# Fitting a minibinder to the loops and strands of a cupin

The surface this binder covers is a patch of strands bordered by loops, where aromatic and aliphatic side chains lie among histidines, charged residues and exposed backbone. It belongs to a mannose-6-phosphate isomerase-like protein of the cupin superfamily, from Pseudomonas.

The target sequence: MSREHNMSCVEVGEPQQWMNYQFAHPLLPRPAKGKHFLKDELGLSGMEISINALPAGIAVPFWHSHRLNEEVYVFVSGEGEFCVDERIVPVGPGSVVRVAPEGRRCWRNTGKEPLNYLVIQARAGSMDGATIEDGVPTPGNPWM

The starting design, a three-helix minibinder of 64 residues: MKPLTKKEYREVIKPLVEDLKERIKKASPDGKVTQEMLDDFGDPAFHAFDSPDAAKIFFEVLGE

A model of the two together, with the target as the first chain:
């Protein structure tokens, strides 16, 4: 039982399927779509990761910032614009945007297809003082 | 820094919902804001929240 906790694995599907993720709530006439959180599903304790699909032409309607966590947005497909404070940059496949906790961010889909991306959040500073000691190599591999 | 309670987080959310109502009112031909109009922002707003619990509180306030 305890050794099974060292790995968890899920299949999130191709980006084209991410719009199908749903979040049900009694006060919505239909489930919210296009976002799926992985922390609980995988049992993560060091970060949250979400799978995202923002519909064509849609902007997130609110700015937000974080009190503690740094975020990274990894764009996989589609076209958009990403704003942090007063700076706007275009985003698309292969764009990676890091946002400090206090950075006020907002983004939109400027294309005609879903904007697909991952959001990774972790406590800012968790990599401070990282040393080579953290990675521990050992001899062998399971295929030989 | 202490985590916010659910009650405290609701106070963060209320101004967001009021802002949304005002923007819908300005865009509405007759100045009305219906629950159906607010519900259309459920999907876009969901993307602004960093946890299921935060999103849930937003949806609760949106439906009030």
């Amino acid at each position: 039982m305890s050794r099974e906790h060292n790995m968890s694995c899920v299949e999130v599907g191709e980006p084209q399927q991410w719009m199908n993720y749903q979040f049900a709530h009694p006060l919505l006439p239909r489930p919210a779509k296009g976002k799926h959180f992985l922390k609980d599903e995988l049992g993560l304790s060091g970060m949250e990761i979400s799978i995202n699909a923002l519909p064509a032409g849609i902007a997130v309607p609110f700015w937000h910032s974080h009190r503690l966590n740094e975020e990274v947005y990894v764009f996989v497909s589609g076209e958009g614009e990403f704003c942090v404070d007063e700076r706007i940059v275009p985003v698309g496949p292969g764009s990676v945007v890091r946002v400090a906790p206090e950075g006020r961010r907002c983004w939109r889909n400027t294309g005609k297809e879903p904007l697909n991306y991952l959001v990774i959040q972790a406590r800012a500073g968790s990599m401070d003082g990282a040393t080579i000691e953290d990675g521990v190599p050992t001899p062998g591999n399971p295929w030989m | 820094m202490k985590p916010l309670t659910k009650k405290e987080y609701r106070e963060v959310i209320k101004p967001l919902v009021e802002d949304l109502k005002e923007r819908i009112k300005k865009a509405s031909p007759d100045g009305k804001v219906t629950q159906e109009m607010l519900d259309d922002f459920g999907d876009p707003a969901f993307h602004a929240f960093d946890s299921p619990d935060a999103a849930k509180i937003f949806f609760e306030v949106l439906g009030e």

Every structure and every change in binding described here is computed, not measured. Each design edits the best one so far, called the reference. Edits always name binder residues, and the partners they touch always belong to the target.

## The histidine loop and its neighbors

The first design is L20A/D43S/D50E/P52M. In the starting binder, L20 rests on the target's F62, D43 meets A32 and the K33 backbone, D50 hydrogen-bonds to H66 and Q121, and P52 lies against F37. Here's my read on the prediction: probably a loss in affinity. No reliable pose emerges to explain it, and the starting design stays the reference.

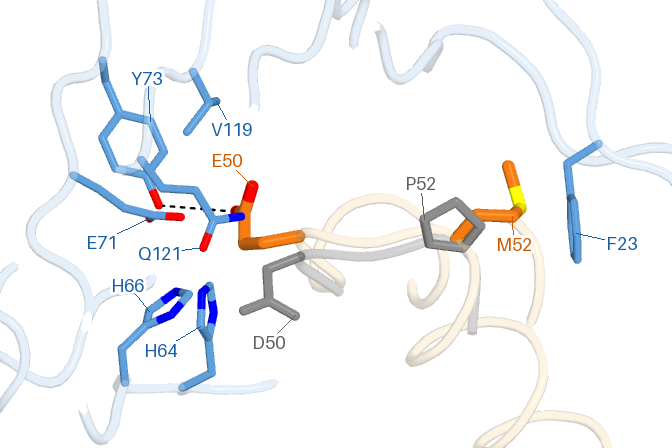
D50E and P52M near target F23, H64, H66 and Q121, with old side chains in gray, new ones in orange and target residues in blue. These views use one predicted model apiece and draw its polar contacts as dashes; the text follows the consensus of the predictions, so the two can differ.

D40G/A48G trims helix 2, where D40 forms a salt bridge with R30 and A48 grazes V60, F62 and H64. Scored against the target, this variant shows a predicted gain in affinity and becomes the reference. The salt bridge goes, but binder H47 and F49 gain backbone hydrogen bonds to K35, and H47 also bonds to the K33 backbone. Less bulk may let the helix settle closer.

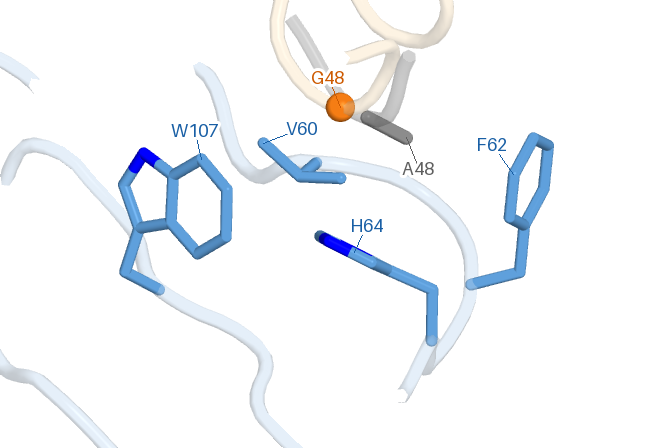
A48G beside target V60, F62, H64 and W107.

In A45F/H47Y/F58L, the outgoing A45 touches P61, H47 sits among K33, G34, K35 and L54, and F58 meets F62. The prediction suggests these edits may render the binder far less potent than the reference. The model cannot place it with confidence, so crowding by the larger rings is only a guess.

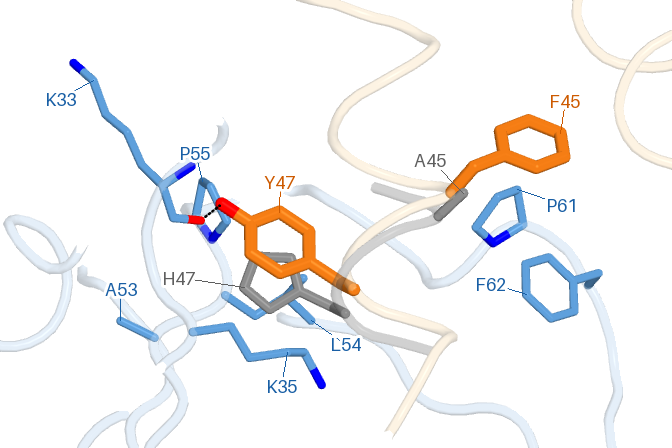
H47Y and A45F with target K33, K35, L54, P61 and F62.

Y9F/P44Q/A45I/D50Q changes Y9, which has no lasting contact, P44 on I58 and P61, A45 on P61, and D50, a loop residue bonded to H64, H66 and Q121. My read of the model: probably a large loss in affinity. The pose is uncertain, though glutamine may fit the histidines less well than the short, charged aspartate.

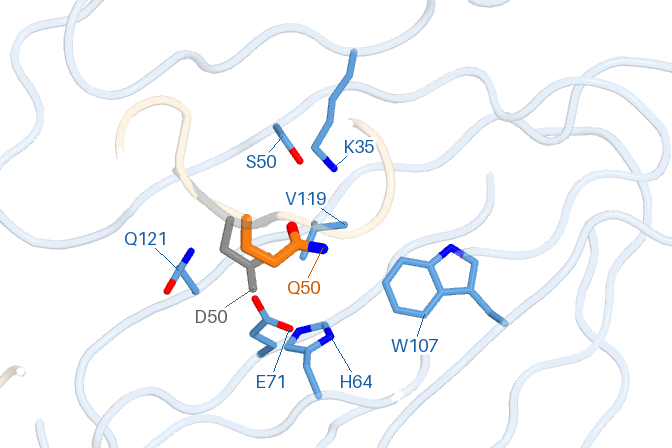
D50Q near target K35, H64, E71 and Q121.

## The strand patch under helix 2

M1P/P44A/H47F/E60T spans the binder. M1 touches R67 and L68, P44 meets I58 and P61, H47 lies on G34 and L54 while bonding to K33 and K35, and E60 touches L27. Against the target, the variant scores a computed gain in affinity, and all four edits carry forward.

F47 gives up the K33 bond but spreads over G34, K35, N52, A53, L54 and P55, suggesting that this patch suits a nonpolar ring. Binder T60 also bonds to H25 and D43 pairs with R30, so the credit may be shared.

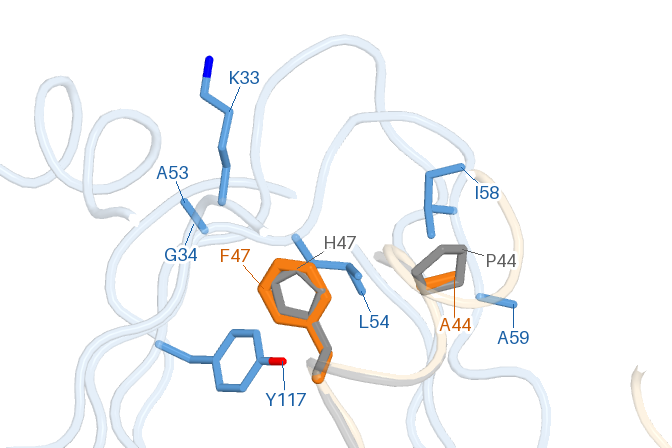
H47F and P44A beside target G34, A53, L54 and I58.

L16F/L20F/F47L replaces the helix 1 leucines on F62 and P61, along with the ring on the strand patch. By prediction, it may leave the binder much less potent than the reference. L47 no longer reaches N52 or P55, and F16 loses F62, while F20 keeps P61. Thinner packing is a plausible cause.

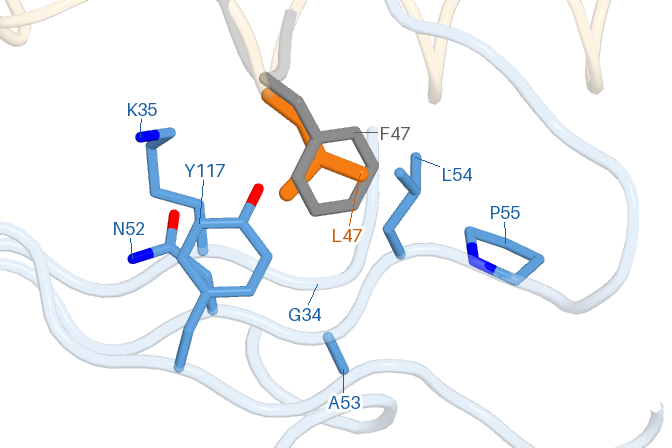
F47L with target G34, K35, N52, L54 and P55.

P1M/G48F/F49I/F59K alters P1 on L68, G48 close to V60 and W107, F49 on F62, and helix 3's F59 among F23, H25, L28 and A32. Here's my read: probably a large drop in predicted affinity. There is no dependable pose, but a ring at 48 could crowd the target, and lysine at 59 would bring charge into a mostly nonpolar site.

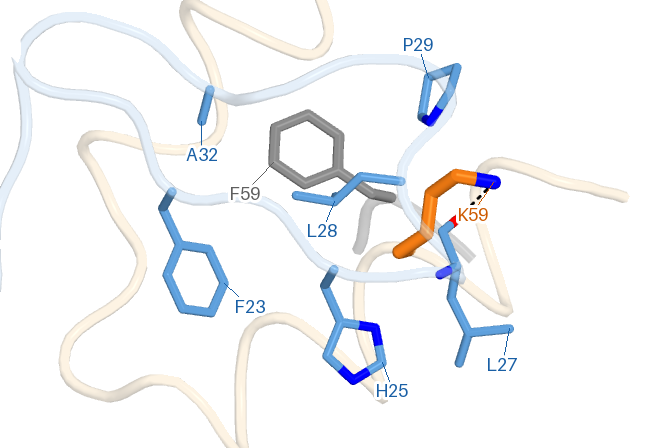
F59K among target F23, H25, L28 and A32.

F46N/F59Y edits two rings that share the target's F23 and A32, with F46 also covering K35 and F37, and F59 covering H25 and L28. The variant's computed result is a large loss in affinity. N46 makes only a backbone hydrogen bond to K35, and Y59 loses A32. Asparagine is probably too small and polar to fill the ring's place.

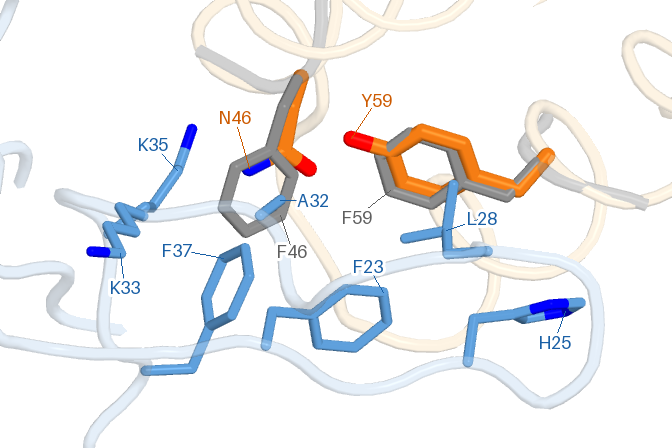
F59Y and F46N near target F23, H25, A32, K35 and F37.

L4W/G48F/D50Y/P52I enlarges L4 on R67, G48 beside V60 and W107, D50 at H64 and H66, and P52 on F23 and F37. These edits may make the modelled binder far less potent than the reference. It finds no convincing placement, possibly because there is little room around binder positions 48 and 50.

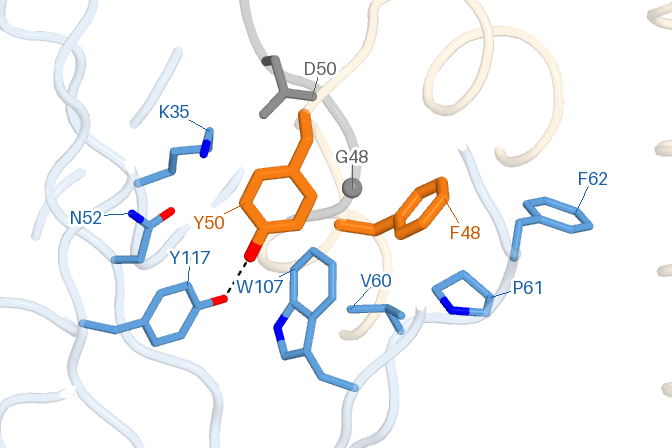
D50Y and G48F with target K35, V60, F62 and W107.

## Around the target's arginines

In P3A/D39T/F49M, the old P3 brushes R67, D39 brushes P29 and R30, and F49 leans on F62 with its backbone bonded to K35. I read the prediction as a probable gain in affinity, making this the reference. T39 now nestles against P29 and R30, and M49 preserves the contacts of F49, although binder T60 loses L27. Threonine's added packing may help, but its effect is not isolated.

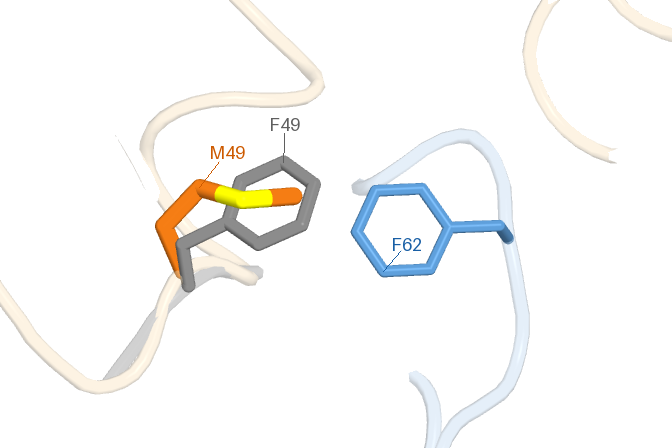
F49M beside target F62.

P1A/D43S/F47V shrinks P1 on L68, D43 in its salt bridge with R30, and F47 on the strand patch. Scored against the target, it gives a large predicted loss in affinity. The V47 side chain reaches only L54, S43 trades the salt bridge for contact with A32, and binder A44 and F46 slip off P61 and F37. Both lost coverage and lost charge pairing could contribute.

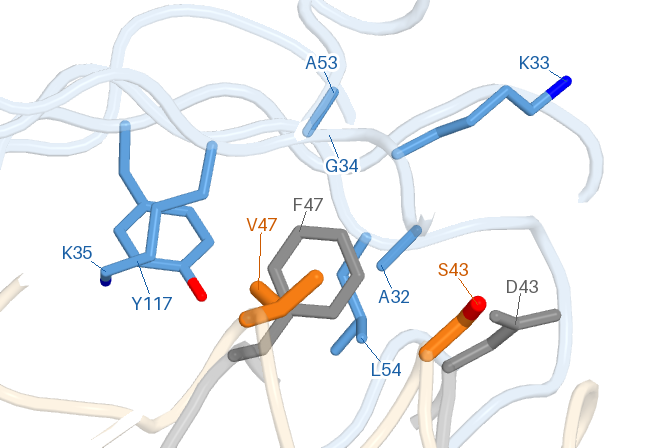
F47V and D43S near target A32, G34, K35 and L54.

K2R/Y9F/F41T/D43E changes K2, whose backbone bonds to R67, Y9, which lacks a stable partner, F41, which skims P61, and D43, paired with R30. The model suggests it may render the binder more potent, and it becomes the reference. R2 keeps the backbone bond and E43 the salt bridge. The contacts are essentially unchanged and do not explain the gain.

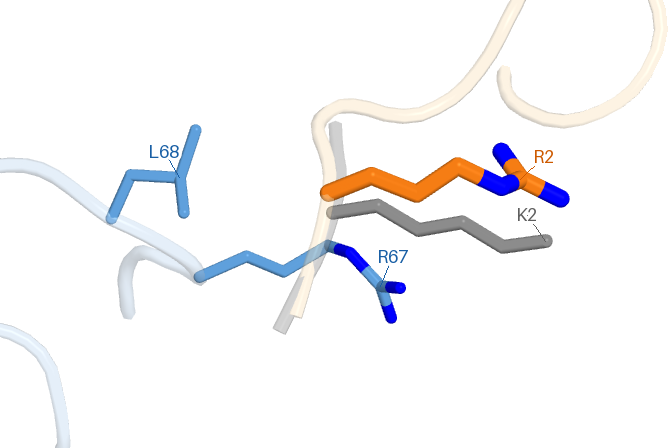
K2R beside target R67 and L68.

## The P61 loop and the aromatic contacts

L20Y/R23K/F47Y/F59K involves every helix: L20 touches P61, R23 bonds to its backbone, F47 covers the strand patch, and F59 sits by F23 and L28. My read is probably a steep fall in predicted affinity. With no trustworthy pose the cause stays open, though F59K and tyrosine at 47 each appear in earlier designs that fare similarly.

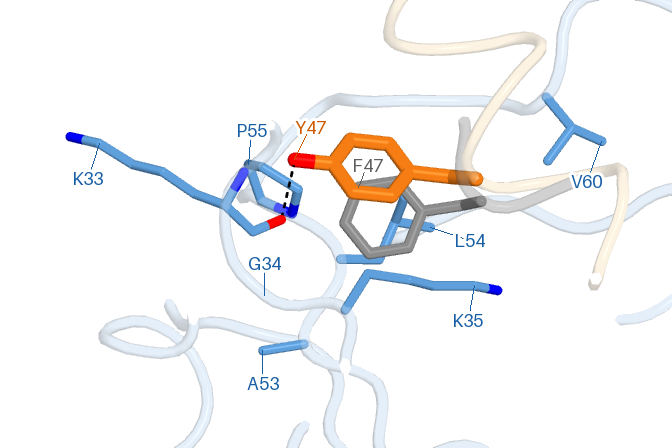
F47Y among target K33, G34, K35, L54 and P55.

L20K/T41L edits two neighbors of the target's P61, with L20 resting on it and T41 just reaching it. This variant scores about the same in predicted affinity, so the reference stays. Both new side chains contact P61 and F62, and K20 bonds to the P61 backbone. Binder R23 loses that same bond and M49 loses F62, so the changes may cancel.

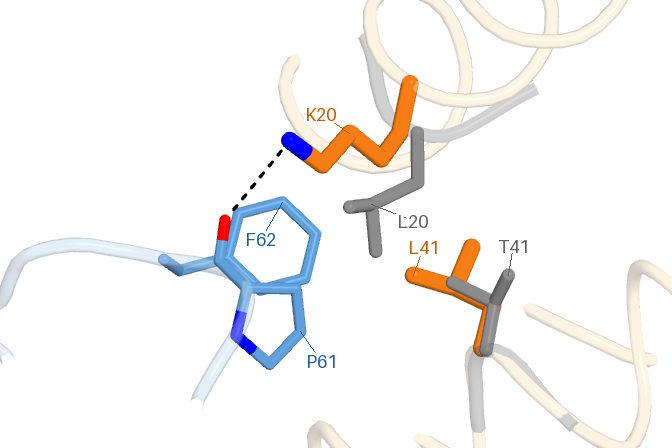
L20K and T41L beside target P61 and F62.

R2G/F47H removes the side chain of R2, whose backbone bonds to R67, and restores histidine where F47 covers the strand patch. It may leave the binder less potent than the reference, according to the prediction. G2 retains the bond. H47 regains the K33 backbone but misses N52 and A53, while binder P1 and F46 lose L68 and F37. The polar bond seems not to repay the lost packing.

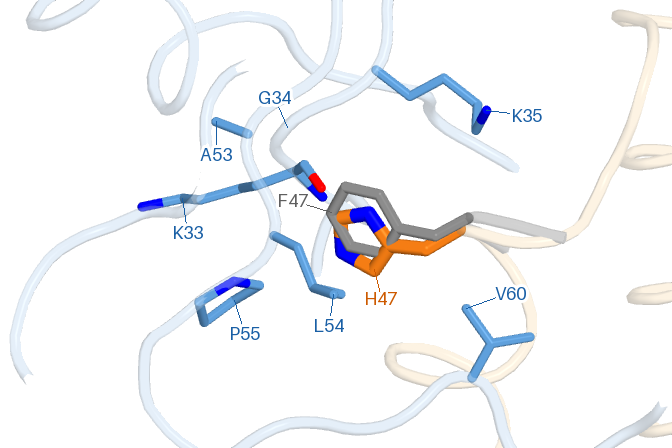
F47H with target K33, G34, A53, L54 and P55.

E36F/A44H/F47Y runs along helix 2, where E36 pairs with R30, A44 touches P61 and F47 lies on the strand patch. Here's my read on the computed result: probably a large loss in affinity. F36 has no lasting partner, H44 shifts to I58, and Y47 bonds to the K33 backbone but leaves N52 and A53. The missing salt bridge and a displaced ring may both matter.

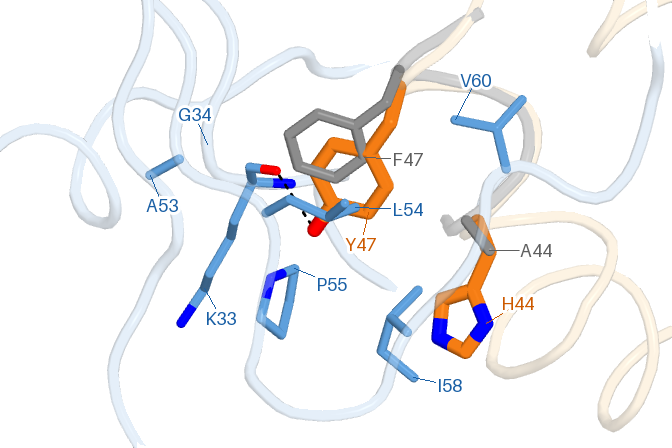
F47Y and A44H near target K33, A53, L54 and I58.

A45Y/F46W/M49L/D50L replaces A45 on P61 and F62, F46 among F23, A32, K35 and F37, M49 on F62, and D50 at the histidines. Set against the target, the variant shows a large predicted loss in affinity. Its position is unresolved, but the bigger rings may not fit, and leucine cannot make aspartate's side-chain hydrogen bonds.

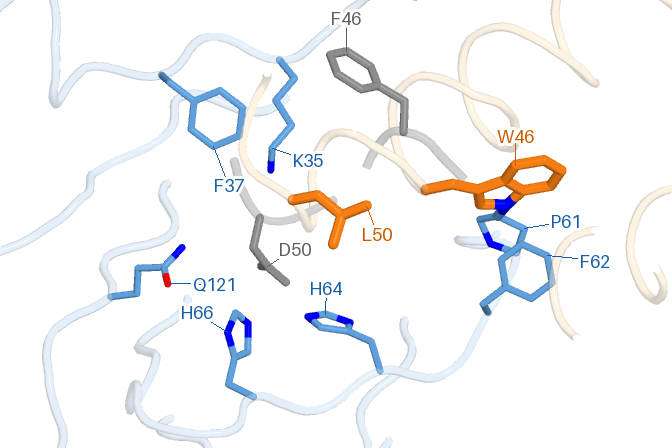
F46W and D50L with target K35, F37, H64 and H66.

A3I/F46Y/K56R changes A3, lightly touching R67 and L68, F46 in its site by F23 and F37, and K56 on H25. These edits may render the binder less potent than the reference in the model. I3 and R56 add packing on L68 and F23, while Y46 bonds to the K35 backbone and loses F37. The hydroxyl may draw the ring out of its nonpolar seat.

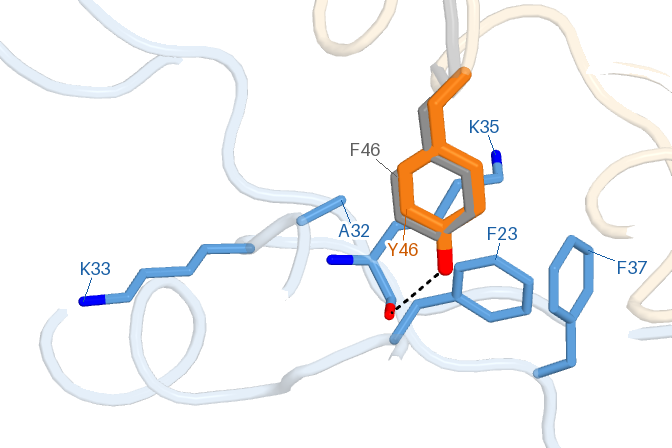
F46Y among target F23, A32, K35 and F37.

## The whole interface

The best design overall is the reference that K2R/Y9F/F41T/D43E produces, and it is predicted to bind far better than the start. It also carries D40G/A48G, M1P/P44A/H47F/E60T and P3A/D39T/F49M.

Its sequence: PRALTKKEFREVIKPLVEDLKERIKKASPDGKVTQEMLTGTGEAAFFGMDSPDAAKIFFTVLGE

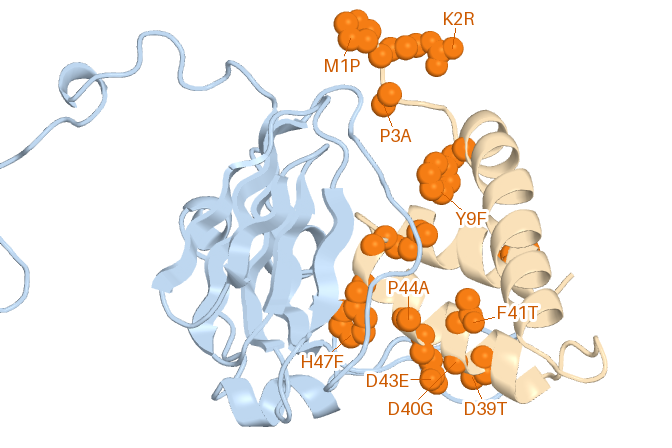
The final complex, with the target in pale blue, the binder in pale orange and side chains that differ from the start as orange spheres.

Every design combines edits, so what this target wants at any one position is an inference. The predictions favor phenylalanine at binder positions 46, 47 and 59. F47 covers the target's G34, K35 and N52 through P55, while F46 and F59 share the surface around F23 and A32. Designs with aliphatic, polar or larger replacements at these positions all fare worse, even those with tyrosine.

Beside those rings, the predictions favor small residues, alanine at 44 and 45 and glycine at 48, with aspartate at 50 facing the target's H64 and H66. Toward the edge, they favor acidic side chains at 36 and 43 for R30, and accept threonine at 39 and 60. Positions 20 and 41 appear more forgiving. The changes they discourage are adding bulk at 45 or 48, replacing D50, and trading a phenylalanine's broad packing for a hydrogen bond.